A lysine on one strand of the large ribosomal subunit protein uL14m, from Protostomia, is the hub of this site, met by both chains of an antibody Fv. The structures here are computed, and every gain, loss or lack of change in binding is an estimate rather than a measurement.

Target, possibly a single domain: MKLTRLRVVDNSTLGKQAMLDGKPPRCIQVYSKTGVGTIGDKVLVAIKGVKKKAVIVGVKGKKPTPMVPRFDSNNIVLIDDNGNPLGSRVLVPIPSVLRGRGEYNKLMSLCSRFV

Starting Fv: VH: EVQLQQSGPELVKPGASVKMSCKASGYNFGFSEMHWVKQKPGQGLEWIGYIFASKDMIKYNEKFKGKATLTSDKSSSTAYMELSSLTSEDSAVYYCARDDTLDYWGQGTLVTVSA VL: DIVMTQSPATLSVTPGDRVSLSCRASQSIENMLHWYRQKSHESPRLLIKYASELQSGIPSRFSGSGSGSDFTLSINSVEPEDVGVYYCQNSYILTRTFGSGTKLEIK

Backbone model:
């Protein structure tokens, strides 16, 4: 499992406080057979001494690819144990590929911009 | 509401295999880990492993690799555990439990291995 | 593996007593410690998650404290239905480990 730090891009109290304190979440587990997370994958993160689930909504890209958004950080949205977002808004544009996935309908309702 | 309904008790002979089920309801099965826990009569709790159903991602306690096999059927929201090469040491109640905090538990499946 | 040590092994009390159950981890586990109660012939039930967070539906007489390696579950006024075995569990590393339990009895 990578020890890559993640950026919380929602307005949850937990995520905002972690980012303001300069202590971004760390990835504990990527829910993927390969251990490599992609857009829409779930992760388990350690944040402020507890575990929370999150959804990957941006993955740092190294290679520009036409028509594919490029992110400068690994962006996550925190969710509760039932899959509901912890916050009420997502503060950055979200990959449009997620809009067709019914499992993310509630997350998509918190997003205003898509790429 | 979250419910985990486990299959009924099993009386099996040494050397055989047994497969038990845990049917989940009241939440998104694909967003959650399903854990399995062993409890021998009059003893404490021992963690076996988990499956994350949407990715068929499985993690085992090293002590149970080769003994337990975890599978799931996302369409029926059911997790399964198979125990192989049964011995008297495998006689126990086996629980399924939801997610990282084990916040909801099934009622348990009693396995009795009797020569 | 992380060893979880619970004490006492058995605790006999009178209804209304304030009681404390101890759980110690063999290394720091931050706040990734959970408490369960198992009544006779029942499955375990989550009481406290992340050392101090009360699970929904659990009476407020239960509370948890501690962090790092030393943790305490408190019941501020024991009721007869609190009889059972209490387990702590670490979720800091992949392999989850439980303590051996504290049996709570009524005198």

Numbering is sequential along each chain. Antibody residues are labelled heavy or light, and all others belong to the target. The lysine is Lys51, which pairs with heavy Asp100 while light Met32 and light Tyr50 lie against it. The starting Fv is the initial running best.

## Design 1

Heavy Phe31, which rests on Lys42 and Ile79, goes to Tyr, and light Tyr50, which covers Val50 and Lys51, goes to Arg. Predicted binding is much weaker, so the starting Fv stays. No reliable pose emerges. Arginine beside Lys51 could be repulsive, but either mutation may be responsible.

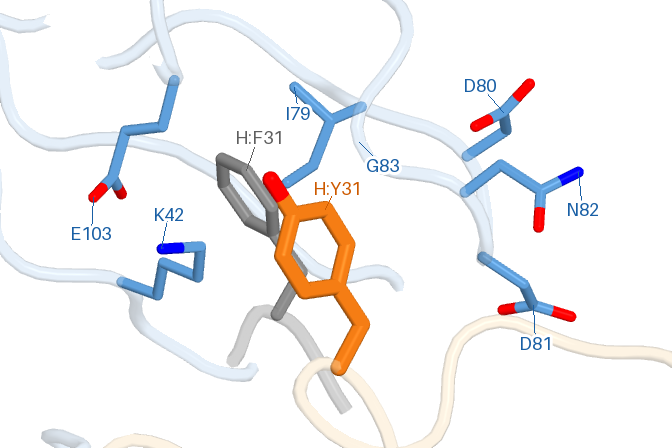
Heavy Phe31 to Tyr near Lys42 and Ile79, with the old side chain gray, the new one orange and target residues blue. Dashes in these pictures mark polar contacts in a single prediction; a bond that most other predictions lack is treated as absent in the text.

## Design 2

The mutations are heavy Arg98 to Lys and light Met32 to Phe. The arginine grazes Asp81, and the methionine lies on Val50 and Lys51. The pair is predicted to improve binding and becomes the running best.

Heavy Lys98 forms a salt bridge with Asp81, light Phe32 keeps the methionine's partners, and heavy Asn28 gains a hydrogen bond and packing with Asn82. Better charge pairing and a broader nonpolar surface could each contribute.

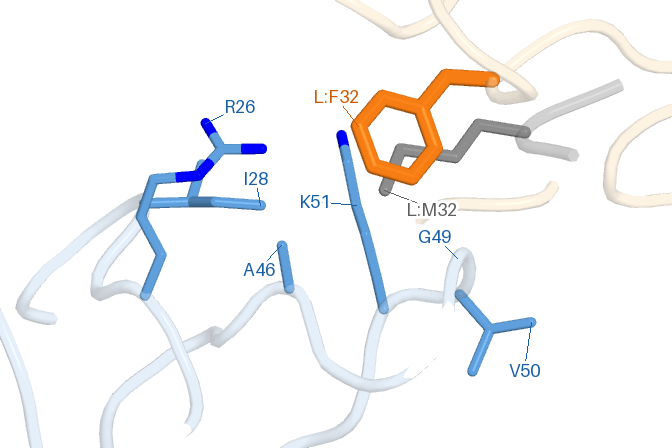
Light Met32 to Phe beside Gly49, Val50 and Lys51.

## Design 3

Heavy Glu33 to Tyr replaces a hydrogen-bond partner of Tyr31. With it come light Asn31 to Phe, at a marginal contact with Gly49, and light Ser91 to Arg, at a backbone hydrogen bond to Lys51. Predicted affinity is far lower, and the mutations are dropped. The pose is uncertain, though three larger side chains may crowd the interface.

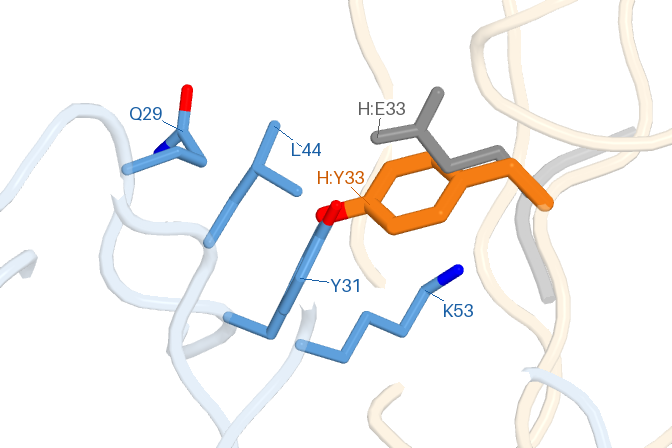
Heavy Glu33 to Tyr, overlaid near Gln29, Tyr31 and Lys53.

## Design 4

Heavy Tyr27, just brushing Asn82, becomes Ala, and heavy Glu33, bonded to Tyr31, becomes Ile. The predicted effect is strongly negative, and design 2 stands. The Fv docks differently, with neither new residue in steady contact. Isoleucine cannot make the glutamate's hydrogen bond, a plausible part of the loss.

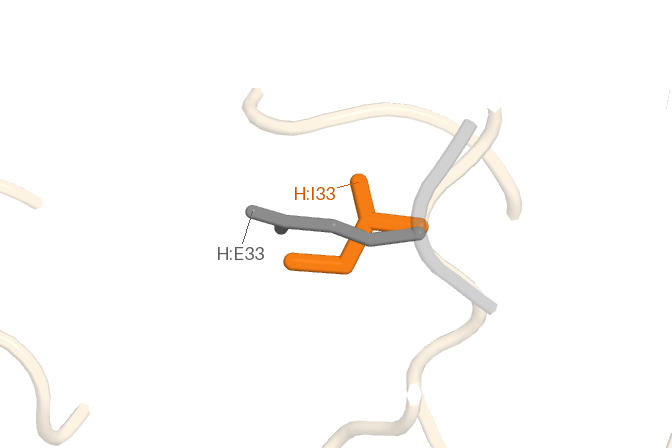
Heavy Glu33 to Ile, superposed, with no target residue in range.

## Design 5

This design combines heavy Asn28 to Ser, heavy Phe31 to Tyr and heavy Met57 to Leu. The asparagine hydrogen-bonds to Asn82, the phenylalanine sits among Lys42, Ile79, Asn82, Gly83 and Glu103, and the methionine spans Gln29, Tyr31 and Ser32. It is predicted to bind much more weakly and is set aside. Without a dependable pose, the cause is unclear, although tyrosine at heavy 31 recurs from design 1.

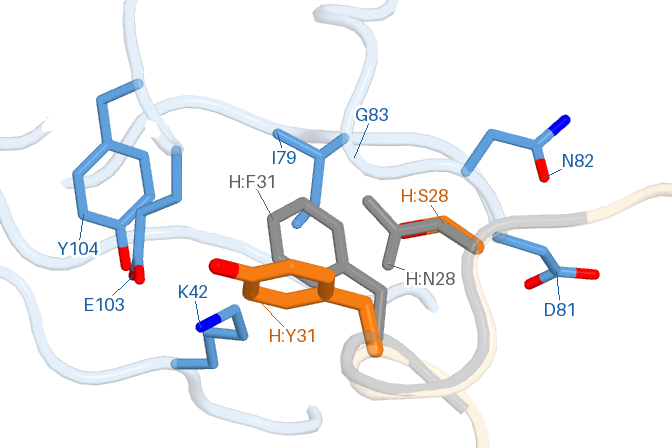
Heavy Phe31 to Tyr and heavy Asn28 to Ser, overlaid near Lys42, Ile79 and Asn82.

## Design 6

Heavy Asp100, which packs against Lys51 and forms a salt bridge with it, changes to Tyr. This alone is predicted to impair binding severely, so the aspartate stays. The complex has no convincing pose. A bulky neutral ring probably leaves the lysine's charge poorly compensated.

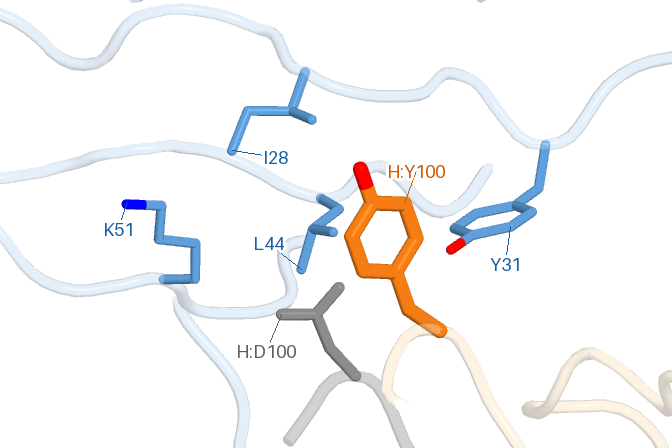
Heavy Asp100 to Tyr beside Leu44 and Lys51.

## Design 7

Heavy Phe52, against Tyr31 and Lys42, goes to Tyr. Light Tyr50, which covers Val50 and Lys51 and hydrogen-bonds to that lysine's backbone, goes to Asn. Predicted binding is far weaker, and neither is kept. The placement is unreliable, but as in design 1, losing the light-chain ring may remove useful packing.

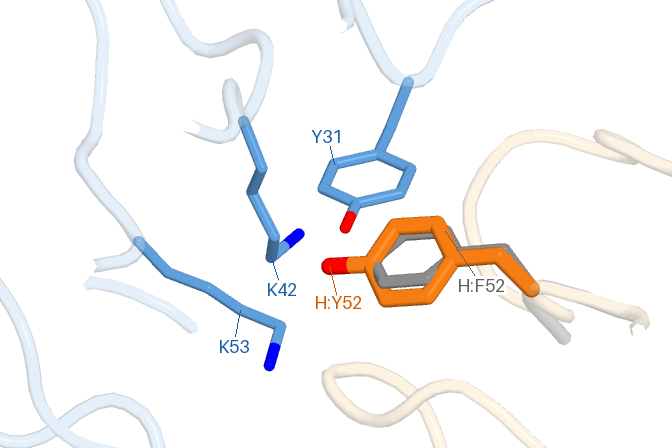
Heavy Phe52 to Tyr, overlaid near Tyr31, Lys42 and Lys53.

## Design 8

Heavy Tyr27 to Trp and heavy Asn28 to Thr alter a faint and a hydrogen-bonded contact with Asn82, respectively. Heavy Met57 to Lys alters the packing on Gln29, Tyr31 and Ser32. The predicted effect is sharply negative, leaving design 2 in place. No trustworthy pose explains it, though design 5 also gives up both the asparagine and the methionine.

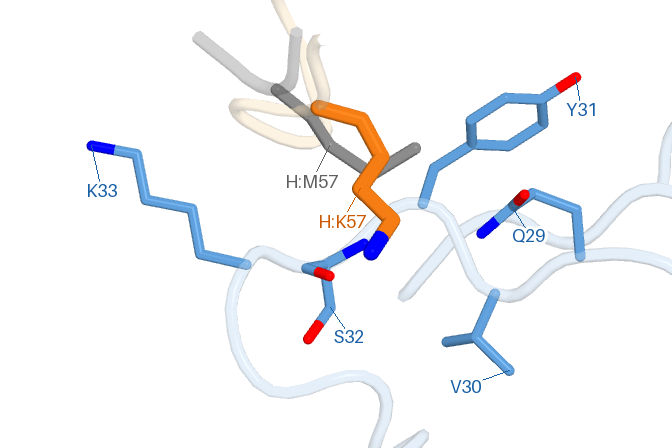
Heavy Met57 to Lys, overlaid near Gln29, Tyr31 and Lys33.

## Design 9

Heavy Phe31 to Met changes the residue nestled by Lys42, Ile79 and Gly83. Heavy Ser32, barely reaching Lys53 and Asp81, becomes Leu, and light Arg96, close to the like-charged Lys51, becomes Tyr. Predicted affinity is higher, and all three enter the running best.

Heavy Met31 packs against Lys42, Gly83 and Glu103, heavy Leu32 settles on Asn82 and Gly83, and light Tyr96 only skims Lys51. Heavy Tyr27 now leans on Asn82, while heavy Asn28 bonds to the backbones of Asn82 and Gly83. Added packing and relief of repulsion are both plausible, and these results cannot separate them.

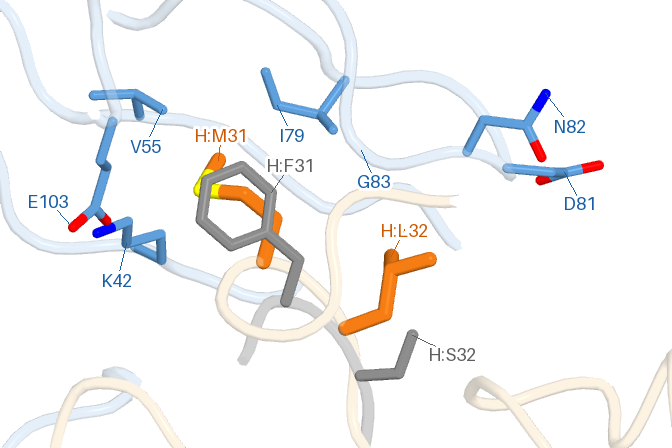
Heavy Phe31 to Met and heavy Ser32 to Leu near Lys42, Asn82 and Gly83.

## Design 10

Heavy Phe52 to Asp replaces the ring lying against Tyr31 and Lys42. The design is predicted to bind far more weakly and is not kept. The pose shifts, the aspartate finds no stable partner, and heavy Met57 loses Tyr31 too. Nonpolar cover for that tyrosine seems to matter more than a possible charge pair with Lys42.

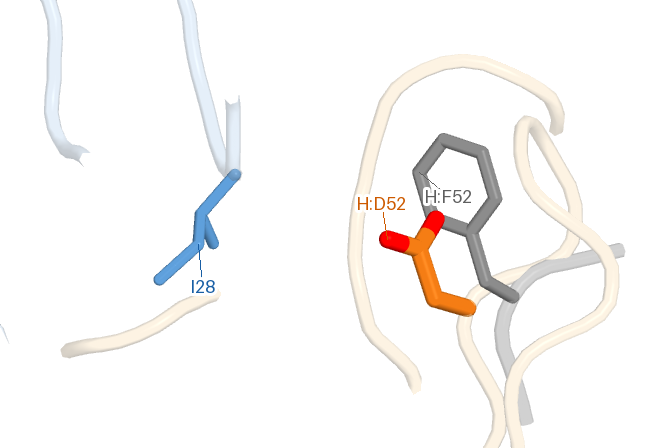
Heavy Phe52 to Asp, superposed, with Ile28 drawn.

## Design 11

Heavy Glu33, now engaging both Tyr31 and Lys53, shortens to Asp. Light Phe32, over Gly49, Val50 and Lys51, becomes Gln, and light Ile93, whose backbone bonds to Lys51, becomes Thr. Together they are predicted to impair binding greatly, so design 9 stands.

In a different pose, heavy Asp33 meets Gln29, light Gln32 bonds to Asp81, and light Thr93 retains the backbone bond. Shorter acidic reach and lost aromatic packing may both contribute.

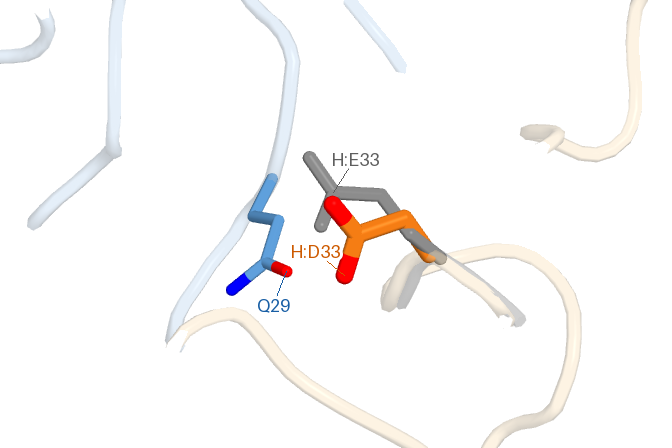
Heavy Glu33 to Asp, superposed, beside Gln29.

## Design 12

Heavy Leu32, resting on Asn82 and Gly83, goes to Glu. Light Phe32 to Val and light Tyr50 to Ile replace the two rings over Val50 and Lys51. Predicted affinity is much lower, and the set is discarded. The pose is unresolved, but the smaller side chains may cover the strand poorly, and the glutamate could be repelled by Asp81.

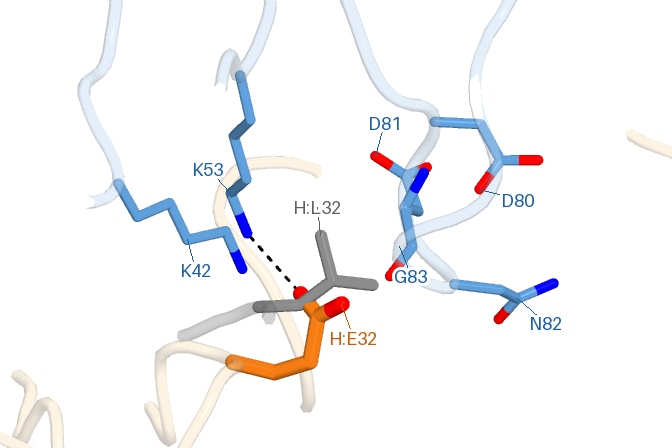
Heavy Leu32 to Glu near Asp81, Asn82 and Gly83.

## Design 13

Heavy Glu33 to Trp replaces the hydrogen bond to Tyr31 and the salt bridge to Lys53. Predicted binding is very much weaker, so the glutamate remains. The Fv adopts another pose, with the tryptophan on Ile28. Since Tyr, Ile and Asp here also accompany large losses, the position likely needs both glutamate's charge and its length.

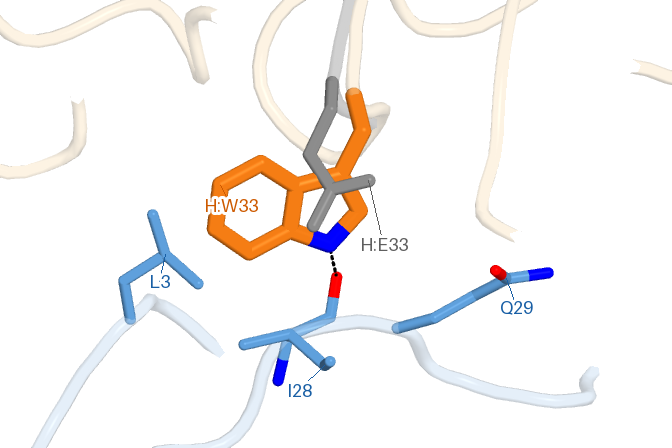
Heavy Glu33 to Trp, superposed, near Ile28 and Gln29.

## Design 14

Heavy Tyr27, which leans on Asn82, becomes Leu. The predicted effect is positive, making this the running best. The leucine hardly touches Asn82, but heavy Asn28 trades its Gly83 contacts for packing and rearranged hydrogen bonds with Asn82. The benefit is probably indirect, through how the loop sits.

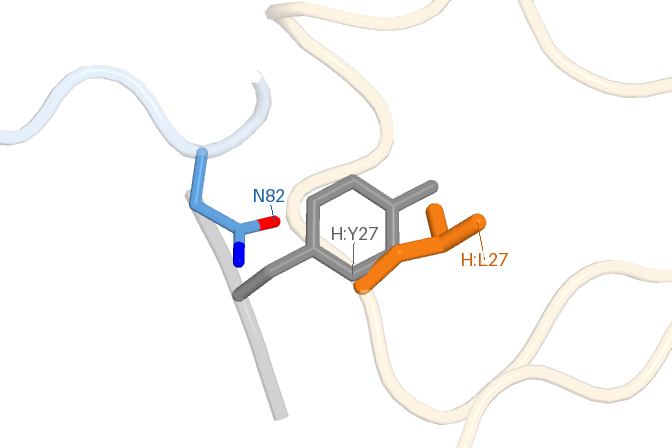
Heavy Tyr27 to Leu beside Asn82.

## Design 15

Heavy Leu27, at the fringe of Asn82, returns to Tyr, and heavy Phe52, on Tyr31, goes to Asp. Light Asn31, now hydrogen-bonded to the Gly49 backbone, also goes to Asp. Predicted affinity is far lower, and design 14 holds. No credible pose results, but both heavy-chain substitutions are already disfavored in single comparisons.

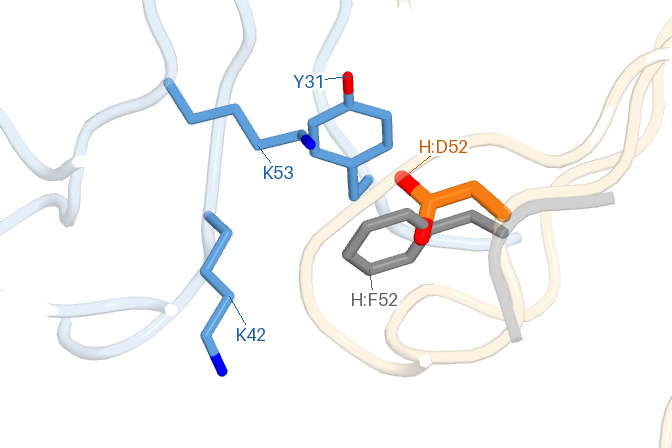
Heavy Phe52 to Asp, overlaid near Tyr31, Lys42 and Lys53.

## Design 16

Heavy Leu27 to Tyr, by Asn82, and light Asn31 to Asp, by Gly49, are joined by heavy Gly30 to Ala, which has no steady contact to lose. This is predicted to bind much more weakly and is not adopted. The pose is again doubtful. Aspartate cannot donate a side-chain hydrogen bond to the Gly49 backbone, and alanine might strain the heavy-chain loop.

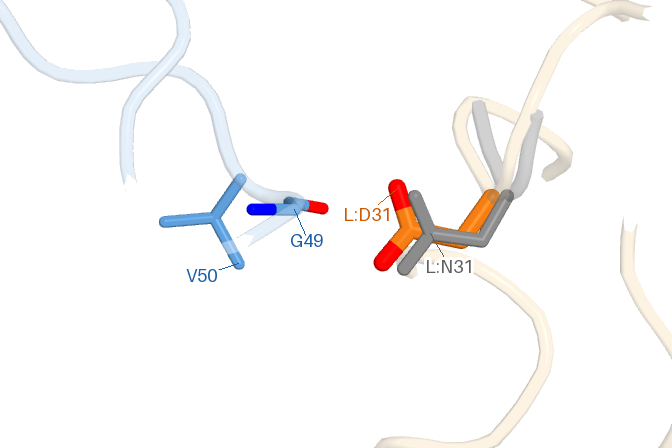
Light Asn31 to Asp, overlaid near Gly49 and Val50.

## Design 17

Heavy Leu27 to Tyr, beside Asn82, is paired with light Glu30 to Asp, which shortens the salt-bridge partner of Arg26. Predicted binding is weaker, and the running best is unchanged.

The pose shifts and light Asp30 loses steady contact, perhaps for lack of reach. Heavy Tyr27 packs against Asn82 again, and heavy Asn28 moves back toward Gly83. That reversion undoes the gain of design 14, so the aspartate's share is uncertain.

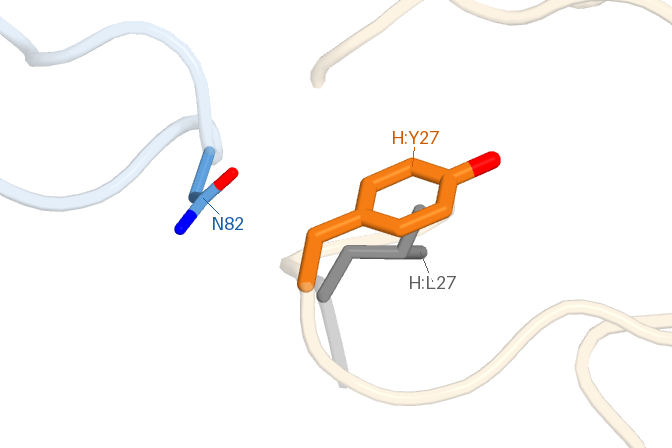
Heavy Leu27 to Tyr, superposed, beside Asn82.

## What the target wants

Design 14 is the overall best, predicted to bind far more tightly than the starting Fv, with moderate confidence in its interface. It carries heavy Leu27, Met31, Leu32 and Lys98, and light Phe32 and Tyr96.

Its sequence: VH: EVQLQQSGPELVKPGASVKMSCKASGLNFGMLEMHWVKQKPGQGLEWIGYIFASKDMIKYNEKFKGKATLTSDKSSSTAYMELSSLTSEDSAVYYCAKDDTLDYWGQGTLVTVSA VL: DIVMTQSPATLSVTPGDRVSLSCRASQSIENFLHWYRQKSHESPRLLIKYASELQSGIPSRFSGSGSGSDFTLSINSVEPEDVGVYYCQNSYILTYTFGSGTKLEIK

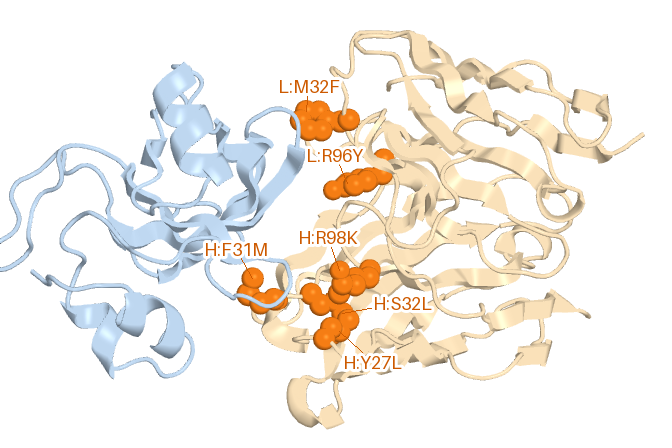
The whole complex, target pale blue and Fv pale orange, with side chains that differ from the start as orange spheres.

Around Lys51, the predictions favor an acid at heavy 100, aromatic cover at light 32 and 50, and backbone hydrogen bonds from light 91 and 93. Around Tyr31, they favor glutamate at heavy 33 and nonpolar packing at heavy 52 and 57. The Asp81 to Gly83 loop suits lysine at heavy 98, asparagine at heavy 28, and aliphatic side chains at heavy 27, 31 and 32. The best model also pairs heavy Asp99 with Lys53, light Glu30 with Arg26, and light Asn31 with Gly49.

The clearest things to avoid are bulky neutral rings in place of heavy Glu33 or heavy Asp100, and an acid in place of heavy Phe52, each tested alone. On evidence from combined mutations only, the predictions also discourage shortening the glutamates, removing the light-chain rings, or putting positive charge near Lys51.